Biochemist: The target is an Actinomadura protein of peptidase inhibitor family I36: MTVIMAATMGAALPPGAPSVPSTSPSVPHENYGNVGDIPKCRPGHVCAAVAYDGKYHVFDFYRYGTYRLSNWRGRGALVNEQAGGAAARIYDRSGAETACVAAGTATAGADWNRAAKIKLTTVRC

The starting nanobody is: QLQLVESGGGLVQAGGSMRLSCAASRNGGFAQMGWHRQAPGKQRELVAKIVFARTDYADSVKGRFTISRDNTKNTVYLQMNSLKVEDTAVYYCAAFDLPVGPAYWGQGTQVTVSS

Modelled complex:
């Protein structure tokens, strides 16, 4: 986990390249060339995938709270493996909730082009 | 242009098994793919979906149907066991390109379960 994040932080981007998707606060993440290589999201976790540079970058959220998204664009999905009435909520830059993904479900769609935050909460959709 | 191609449908006796395939033409595939079905005179309904490795099923097919994905080809499968006459329908593969974008649909494949 640490090695992957250090490798990500150590590379300079070429001029004109899109910036790498990230979160604040940081969460563990891995990238995968094929959708079939993406592992099952762990019980109790929320996993979100965003396309970048021909791969899926998969971010793994566990603790309740709000995560700012930087440079998230394009296609992907969010899977909520939390229990009970927990929810993963997606907000745009205006602060409007654009999606609420209930525990034990996955997105039919979240618009990463407009997404600014993901919030993990105990309040049901 | 076709984004999804279904195959594997046909006629099968009740209690039998059948496997449907859906090949995505996009390199890298789709994060969310699934199967829907539509019986004559009925609305199209979700049967099974896969998002990454997470699978979800309609109550009517749980324990009998299994959705899976080929890791090296952007193909999803629907294994249908213990088939019943009420499973008779046209089965459509579906995918999403964006989290909120339009669904892509295959042309459909007929599954007919005879008693």
């Amino acid at each position: 986990m640490t090695v992957i994040m250090a490798a990500t932080m150590g590379a300079a981007l070429p001029p004109g390249a899109p910036s790498v998707p990230s979160t604040s606060p940081s969460v563990p993440h891995e990238n995968y060339g094929n959708v079939g290589d993406i592992p099952k999201c762990r019980p109790g976790h929320v996993c979100a995938a965003v396309a970048y540079d021909g791969k899926y970058h998969v971010f793994d959220f566990y603790r309740y709270g709000t995560y700012r998204l930087s440079n998230w664009r394009g296609r992907g999905a969010l899977v909520n493996e939390q229990a009970g009435g927990a929810a993963a909520r997606i907000y745009d830059r205006s602060g409007a909730e654009t999606a609420c993904v209930a525990a034990g479900t996955a997105t039919a769609g979240a618009d990463w082009n407009r997404a600014a935050k993901i919030k993990l909460t105990t309040v049901r959709c | 242009q076709l984004q999804l191609v279904e195959s594997g449908g046909g006629l099968v006796q009740a209690g039998g098994s059948m496997r449907l395939s859906c090949a995505a033409s996009r390199n890298g595939g789709f994060a969310q793919m699934g199967w829907h079905r539509q019986a004559p005179g009925k609305q199209r309904e979700l049967v099974a979906k896969i998002v990454f490795a997470r699978t979800d099923y309609a109550d009517s097919v749980k324990g009998r149907f299994t959705i899976s994905r080929d890791n090296t080809k952007n193909t999803v499968y629907l294994q249908m066991n213990s088939l019943k006459v009420e499973d008779t329908a046209v089965y459509y593969c579906a995918a999403f390109d964006l989290p909120v974008g339009p669904a892509y649909w295959g042309q459909g494949t007929q599954v007919t379960v005879s008693s």

How does it sit?

Structural biologist: The structures and binding effects here all come from computation, not measurement. Numbering runs sequentially along each chain, with no antibody scheme.

In CDR2, Phe52 rests against target Val35, Ile38, Ala49, Ala77 and Val79, while Arg54 forms a salt bridge with target Glu81. CDR1 puts Gln32 against target Ala108, and Arg26 near target Arg75. In CDR3, Asp97 and Pro99 both meet that arginine.

Biochemist: What does Asp56Asn do in CDR2?

Structural biologist: Computed binding goes down. Asp56 has no stable target contact and the variant cannot be placed reliably, so the contacts offer no explanation.

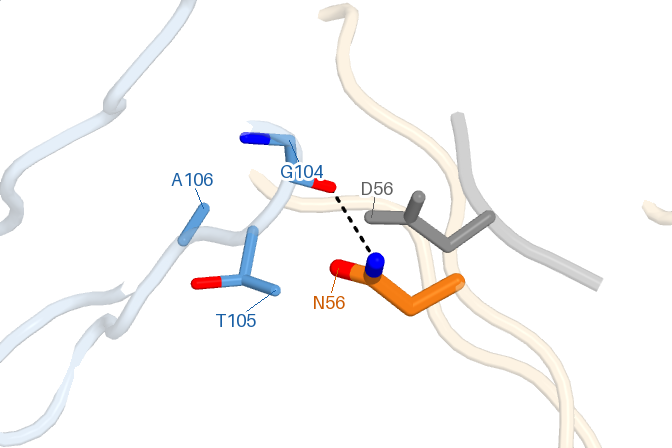
Asp56Asn, with the old side chain gray, the new one orange, and target Gly104, Thr105 and Ala106 blue. Only one of the repeated predictions is pictured each time, with dashes for its possible hydrogen bonds; the text goes by what most predictions agree on, which may be fewer bonds.

Biochemist: And Pro99Phe in CDR3?

Structural biologist: It is predicted to weaken binding. Proline lies against target Gly74, Arg75, Ala110 and Asp111. With phenylalanine the pose is uncertain, perhaps because its large ring fits poorly.

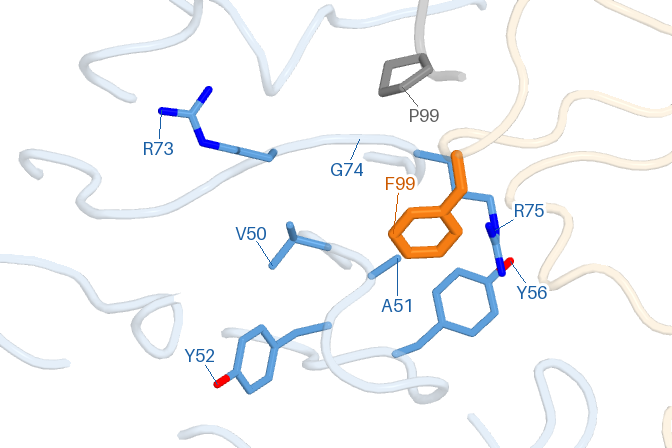
Pro99Phe overlaid on the earlier pose, near target Gly74 and Arg75.

Biochemist: What about Gly28Gln in CDR1?

Structural biologist: That is predicted to be deleterious. Glycine only grazes target Val35 and Tyr56, and glutamine yields no dependable pose. The loop may need glycine's flexibility.

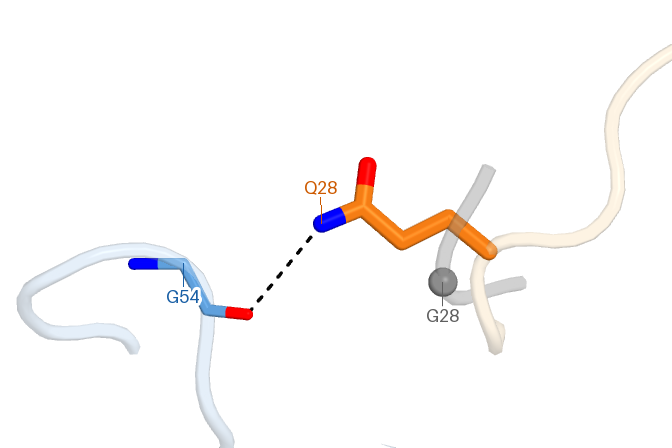
Gly28Gln with target Gly54.

Biochemist: Suppose Arg54Met comes with Pro99His?

Structural biologist: Together they are predicted to diminish binding. Methionine cannot keep arginine's salt bridge to target Glu81, but the pose is unresolved and either replacement could be responsible.

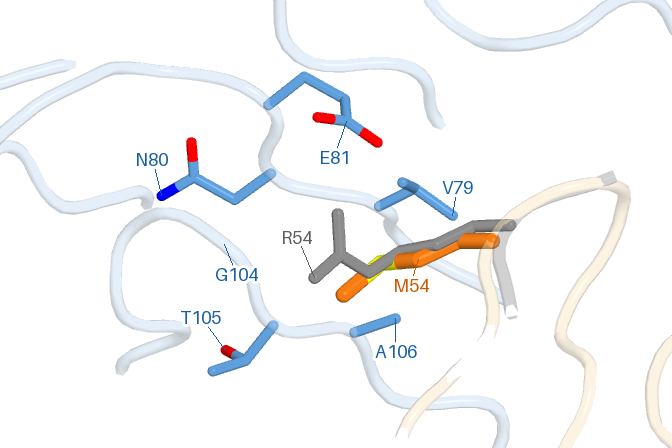
Arg54Met with target Val79, Glu81 and Gly104.

Biochemist: How does Ala31Met with Pro99Met fare?

Structural biologist: Computed binding stays about level. Ala31 in CDR1 hardly reaches the target, whereas Met31, in a shifted pose, meets target Ala49, Tyr56, Gly76 and Ala77. Met99 loses proline's packing and just brushes target Gly109, so gain and loss may cancel.

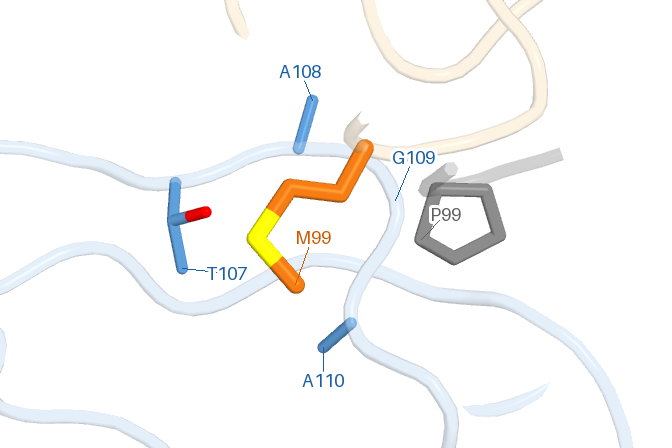
Pro99Met near target Gly109, with the old binder overlaid on the new pose.

Biochemist: And Gln32Met with Pro99Glu?

Structural biologist: The pair is predicted to be neutral. Met32 keeps the contact with target Ala108, while Glu99 only skims target Ala51. Proline's original contacts seem dispensable in this combination.

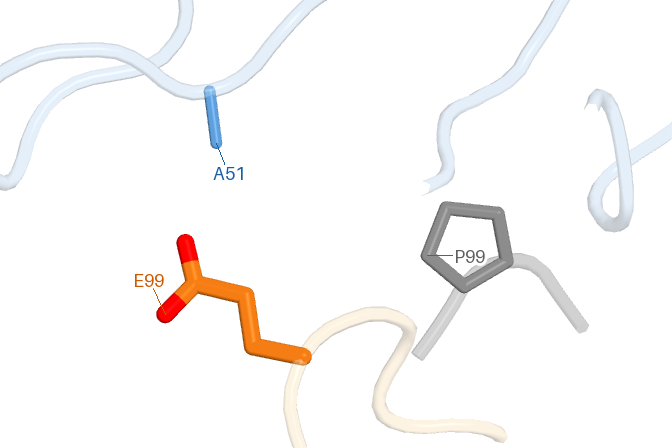
Pro99Glu near target Ala51, with the old binder overlaid on the new pose.

Biochemist: What happens with Leu98Val in CDR3?

Structural biologist: Computed binding falls. Leucine has only a glancing contact with target Arg75, and the valine design has no trustworthy pose, leaving the cause unclear.

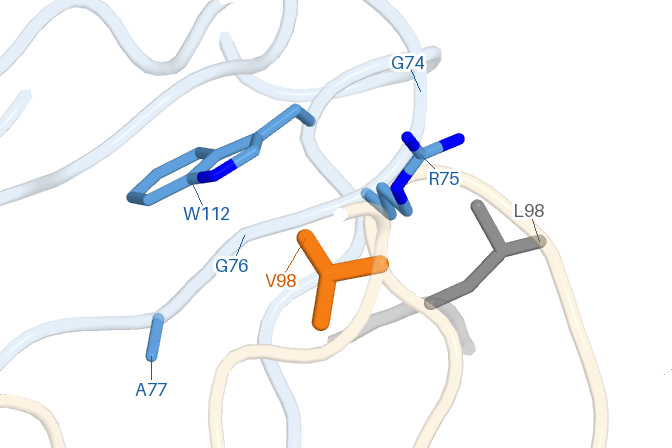
Leu98Val overlaid on the earlier pose, near target Arg75 and Gly76.

Biochemist: And Arg26Tyr in CDR1?

Structural biologist: It is predicted to weaken binding. It removes a positive charge near target Arg75, yet the pose becomes uncertain, so simple charge repulsion doesn't explain the result.

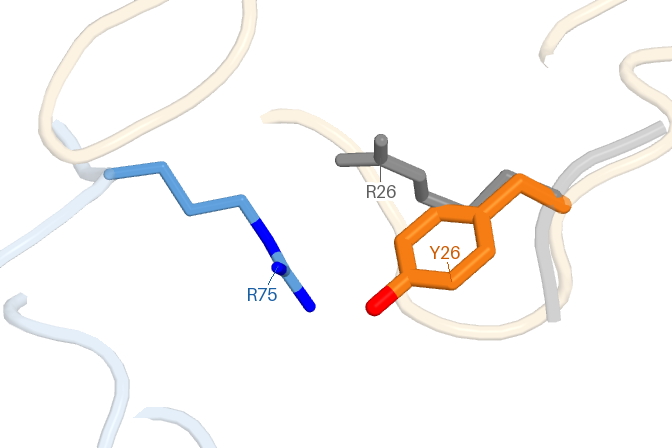
Arg26Tyr overlaid on the earlier pose, near target Arg75.

Biochemist: What about Arg54Phe with Val100His?

Structural biologist: Computed binding drops sharply. Val100 in CDR3 scarcely meets target Asp111, whereas Arg54 pairs with target Glu81 and hydrogen-bonds to the backbone of target Gly104. Losing arginine plausibly hurts, though neither replacement is isolated and no reliable pose emerges.

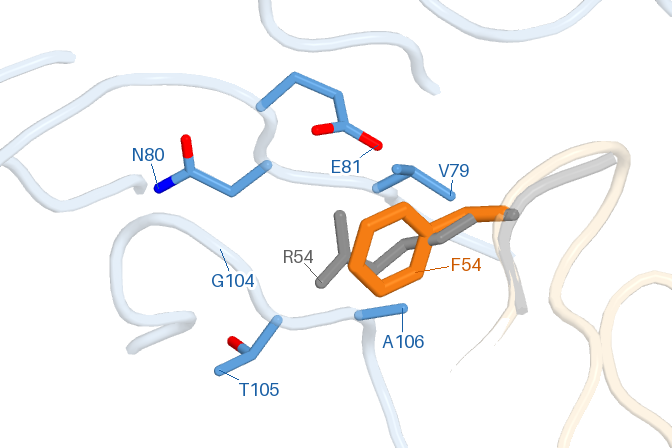
Arg54Phe overlaid on the earlier pose, near target Val79, Glu81 and Gly104.

Biochemist: What does Gln32Glu do?

Structural biologist: It is predicted to boost binding, making this the best design so far. Like glutamine, glutamate lies against target Ala108, but the pose shifts. Phe96 now meets target Arg75, and Leu98 meets target Tyr56 and Gly76. Phe52 loses its packing against target Val79, as does Pro99 against target Arg75 and Ala110. The benefit may come from this reseating of CDR3.

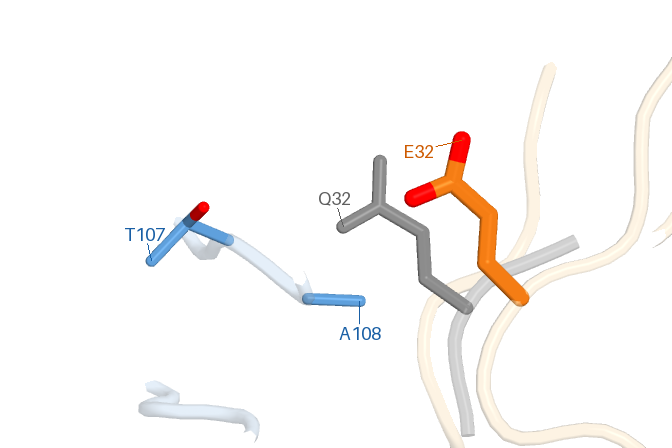
Gln32Glu with target Thr107 and Ala108.

Biochemist: Carrying Glu32 forward, what about Phe52Trp?

Structural biologist: It is predicted to be strongly deleterious. Phenylalanine sits among target Val35, Ile38, Ala49, Tyr56 and Ala77. Tryptophan gives no convincing pose and is probably too bulky for that hydrophobic patch.

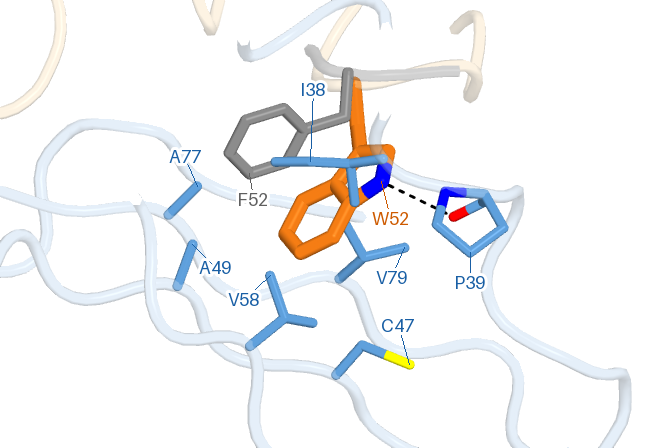
Phe52Trp with target Ile38, Ala49, Ala77 and Val79.

Biochemist: And Glu32Leu with Phe96Leu?

Structural biologist: Computed binding goes down. Both positions still touch target Ala108, but Leu96 lacks phenylalanine's contact with target Arg75, and Asp97 loses a hydrogen bond to target Tyr56. A new one, from framework Asn71 to the backbone of target Gly36, apparently cannot compensate.

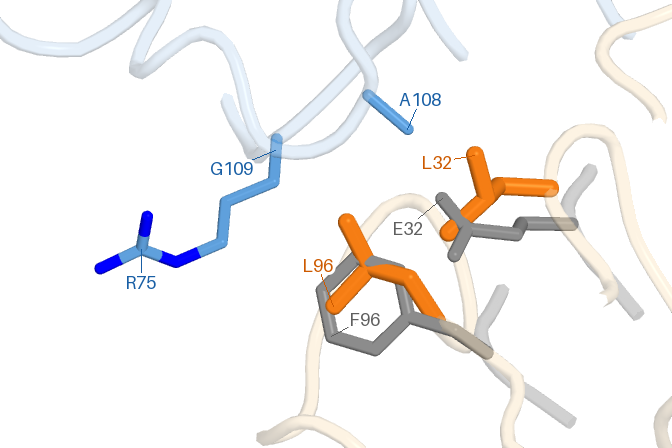
Phe96Leu and Glu32Leu with target Arg75, Ala108 and Gly109.

Biochemist: How about Glu32Ile alone?

Structural biologist: This too is predicted to diminish binding. Isoleucine keeps target Ala108 and adds target Ala77, yet the same Asp97 hydrogen bond disappears. Glutamate may support CDR3's placement in a way that hydrophobic packing cannot.

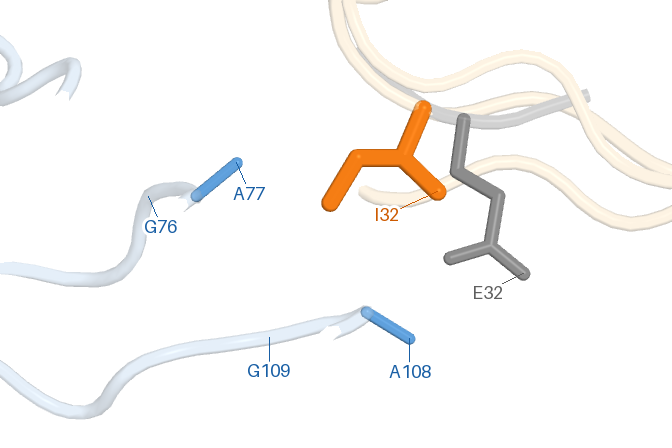
Glu32Ile with target Ala77 and Ala108.

Biochemist: What of Leu98Asn with Pro99Leu?

Structural biologist: They are predicted to weaken binding greatly. In the best design so far, Leu98 covers target Tyr56, Arg75 and Gly76, while Pro99 touches target Ala51 and shares a backbone hydrogen bond with target Arg75. The variant's pose is unresolved; it may sacrifice both hydrophobic contact and loop shape.

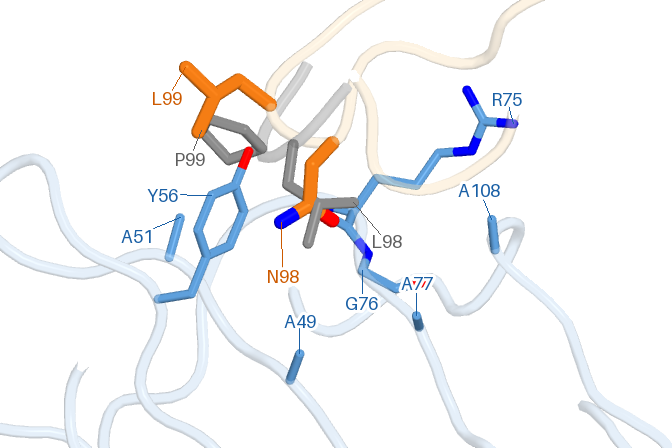
Leu98Asn and Pro99Leu with target Ala51, Tyr56, Arg75 and Gly76.

Biochemist: What does Asp56Asn do in the best design so far?

Structural biologist: Computed binding goes up, and the replacement is kept. Where aspartate has no lasting contact, asparagine hydrogen-bonds to the backbone of target Gly104 and Ala106 and rests against target Thr105. Val51 also gains target Thr107, and Arg54 gains target Ala106.

An amide can donate hydrogen bonds as well as accept them, which suits exposed strand backbone. Since the same replacement is predicted to be deleterious in the starting design, its value seems to depend on the pose adopted with Glu32.

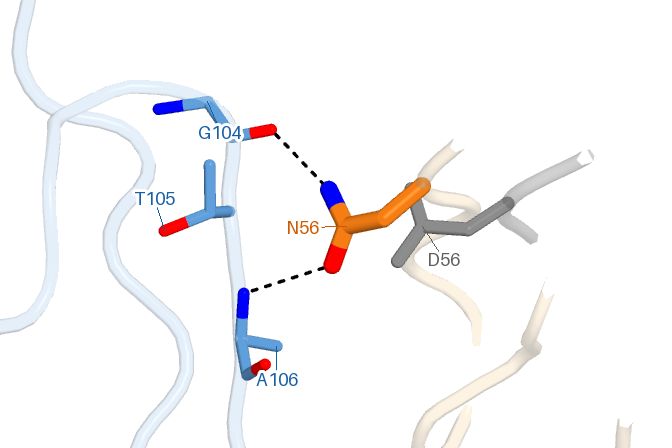
Asp56Asn with target Gly104, Thr105 and Ala106.

Biochemist: With Glu32 and Asn56 in place, what about Ala31Phe?

Structural biologist: Computed binding falls steeply. Alanine lightly touches target Val35 and Ala108, and the phenylalanine design cannot be placed with confidence. There may be no room for a rigid ring.

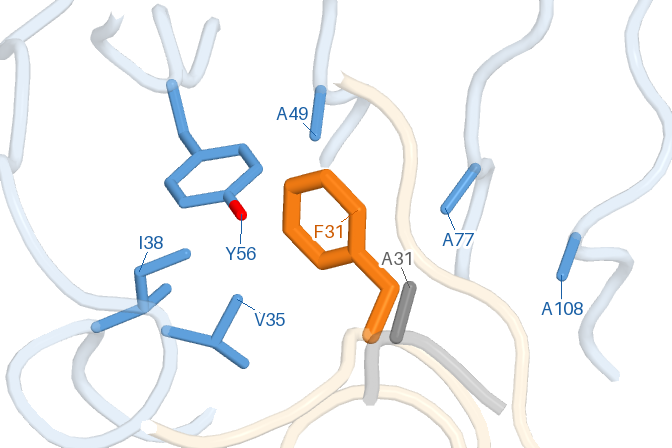
Ala31Phe with target Val35, Tyr56, Ala77 and Ala108.

Biochemist: And Phe30Tyr with Ala103Asp?

Structural biologist: The pair is predicted to strengthen binding, and both carry forward. In CDR1, either ring at position 30 merely brushes target Val35. In CDR3, Ala103 has no steady partner, but aspartate forms a salt bridge with target Arg75.

Gly28 gains a backbone hydrogen bond with target Val35, while Gly101 loses one to target Arg75. Asp97 adds packing against target Tyr56, and Leu98 against target Ala49. The salt bridge is a plausible contributor, but neither replacement is assessed alone.

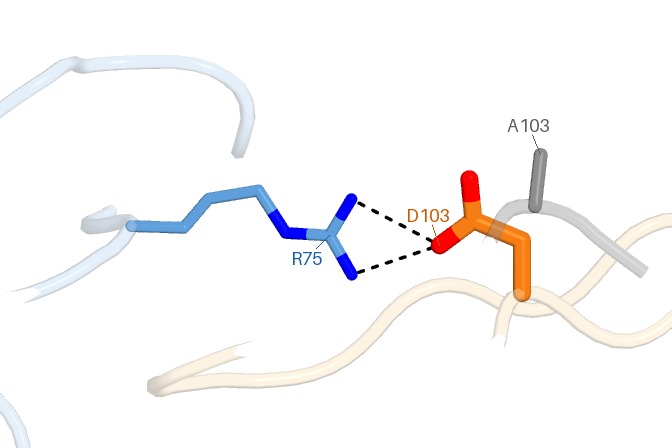
Ala103Asp with target Arg75.

Biochemist: What about Val51His with Arg54Asn?

Structural biologist: They are predicted to diminish binding severely. Val51 lies against target Ala106 and Thr107, while Arg54 spans target Val79 and Gly104 through Ala106 and pairs with target Glu81. No dependable pose remains. Asparagine lacks arginine's reach and charge, and histidine may fit the strand poorly.

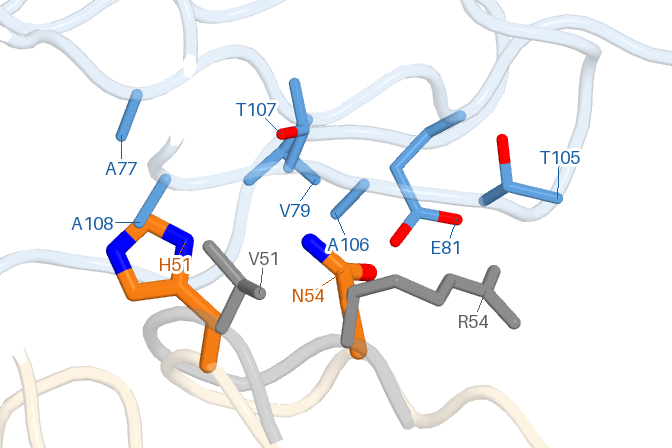
Val51His and Arg54Asn overlaid on the earlier pose, near target Val79, Glu81, Ala106 and Thr107.

Biochemist: Which design ranks highest overall?

Structural biologist: The one carrying Phe30Tyr, Gln32Glu, Asp56Asn and Ala103Asp. Its computed binding is far stronger than the starting design's, and its interface is modelled with confidence.

Its sequence is: QLQLVESGGGLVQAGGSMRLSCAASRNGGYAEMGWHRQAPGKQRELVAKIVFARTNYADSVKGRFTISRDNTKNTVYLQMNSLKVEDTAVYYCAAFDLPVGPDYWGQGTQVTVSS

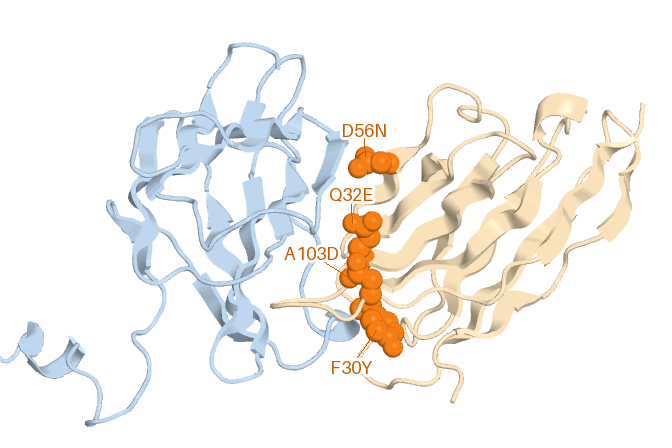
The final complex, with the target pale blue, the binder pale orange and side chains that differ from the start as orange spheres.

Biochemist: So what does this target want from a binder?

Structural biologist: In CDR2, the predictions favor phenylalanine at 52 on the hydrophobic patch, compact valine at 51, and long, positive arginine at 54 reaching target Glu81. They favor glutamate at 32 beside target Ala108 and, with it present, an amide at 56 to bond with the target's backbone.

In CDR3, they favor Asp97 hydrogen-bonding to target Tyr56, hydrophobic Leu98 beside Pro99, and an acidic residue at 103 facing target Arg75, though that is seen only alongside Tyr30.

They argue against tryptophan at 52, phenylalanine at 31, glutamine for Gly28, branched hydrophobic residues for Glu32, and combinations that remove Arg54. These preferences can depend on the pose, so a replacement deserves another look when the pose shifts.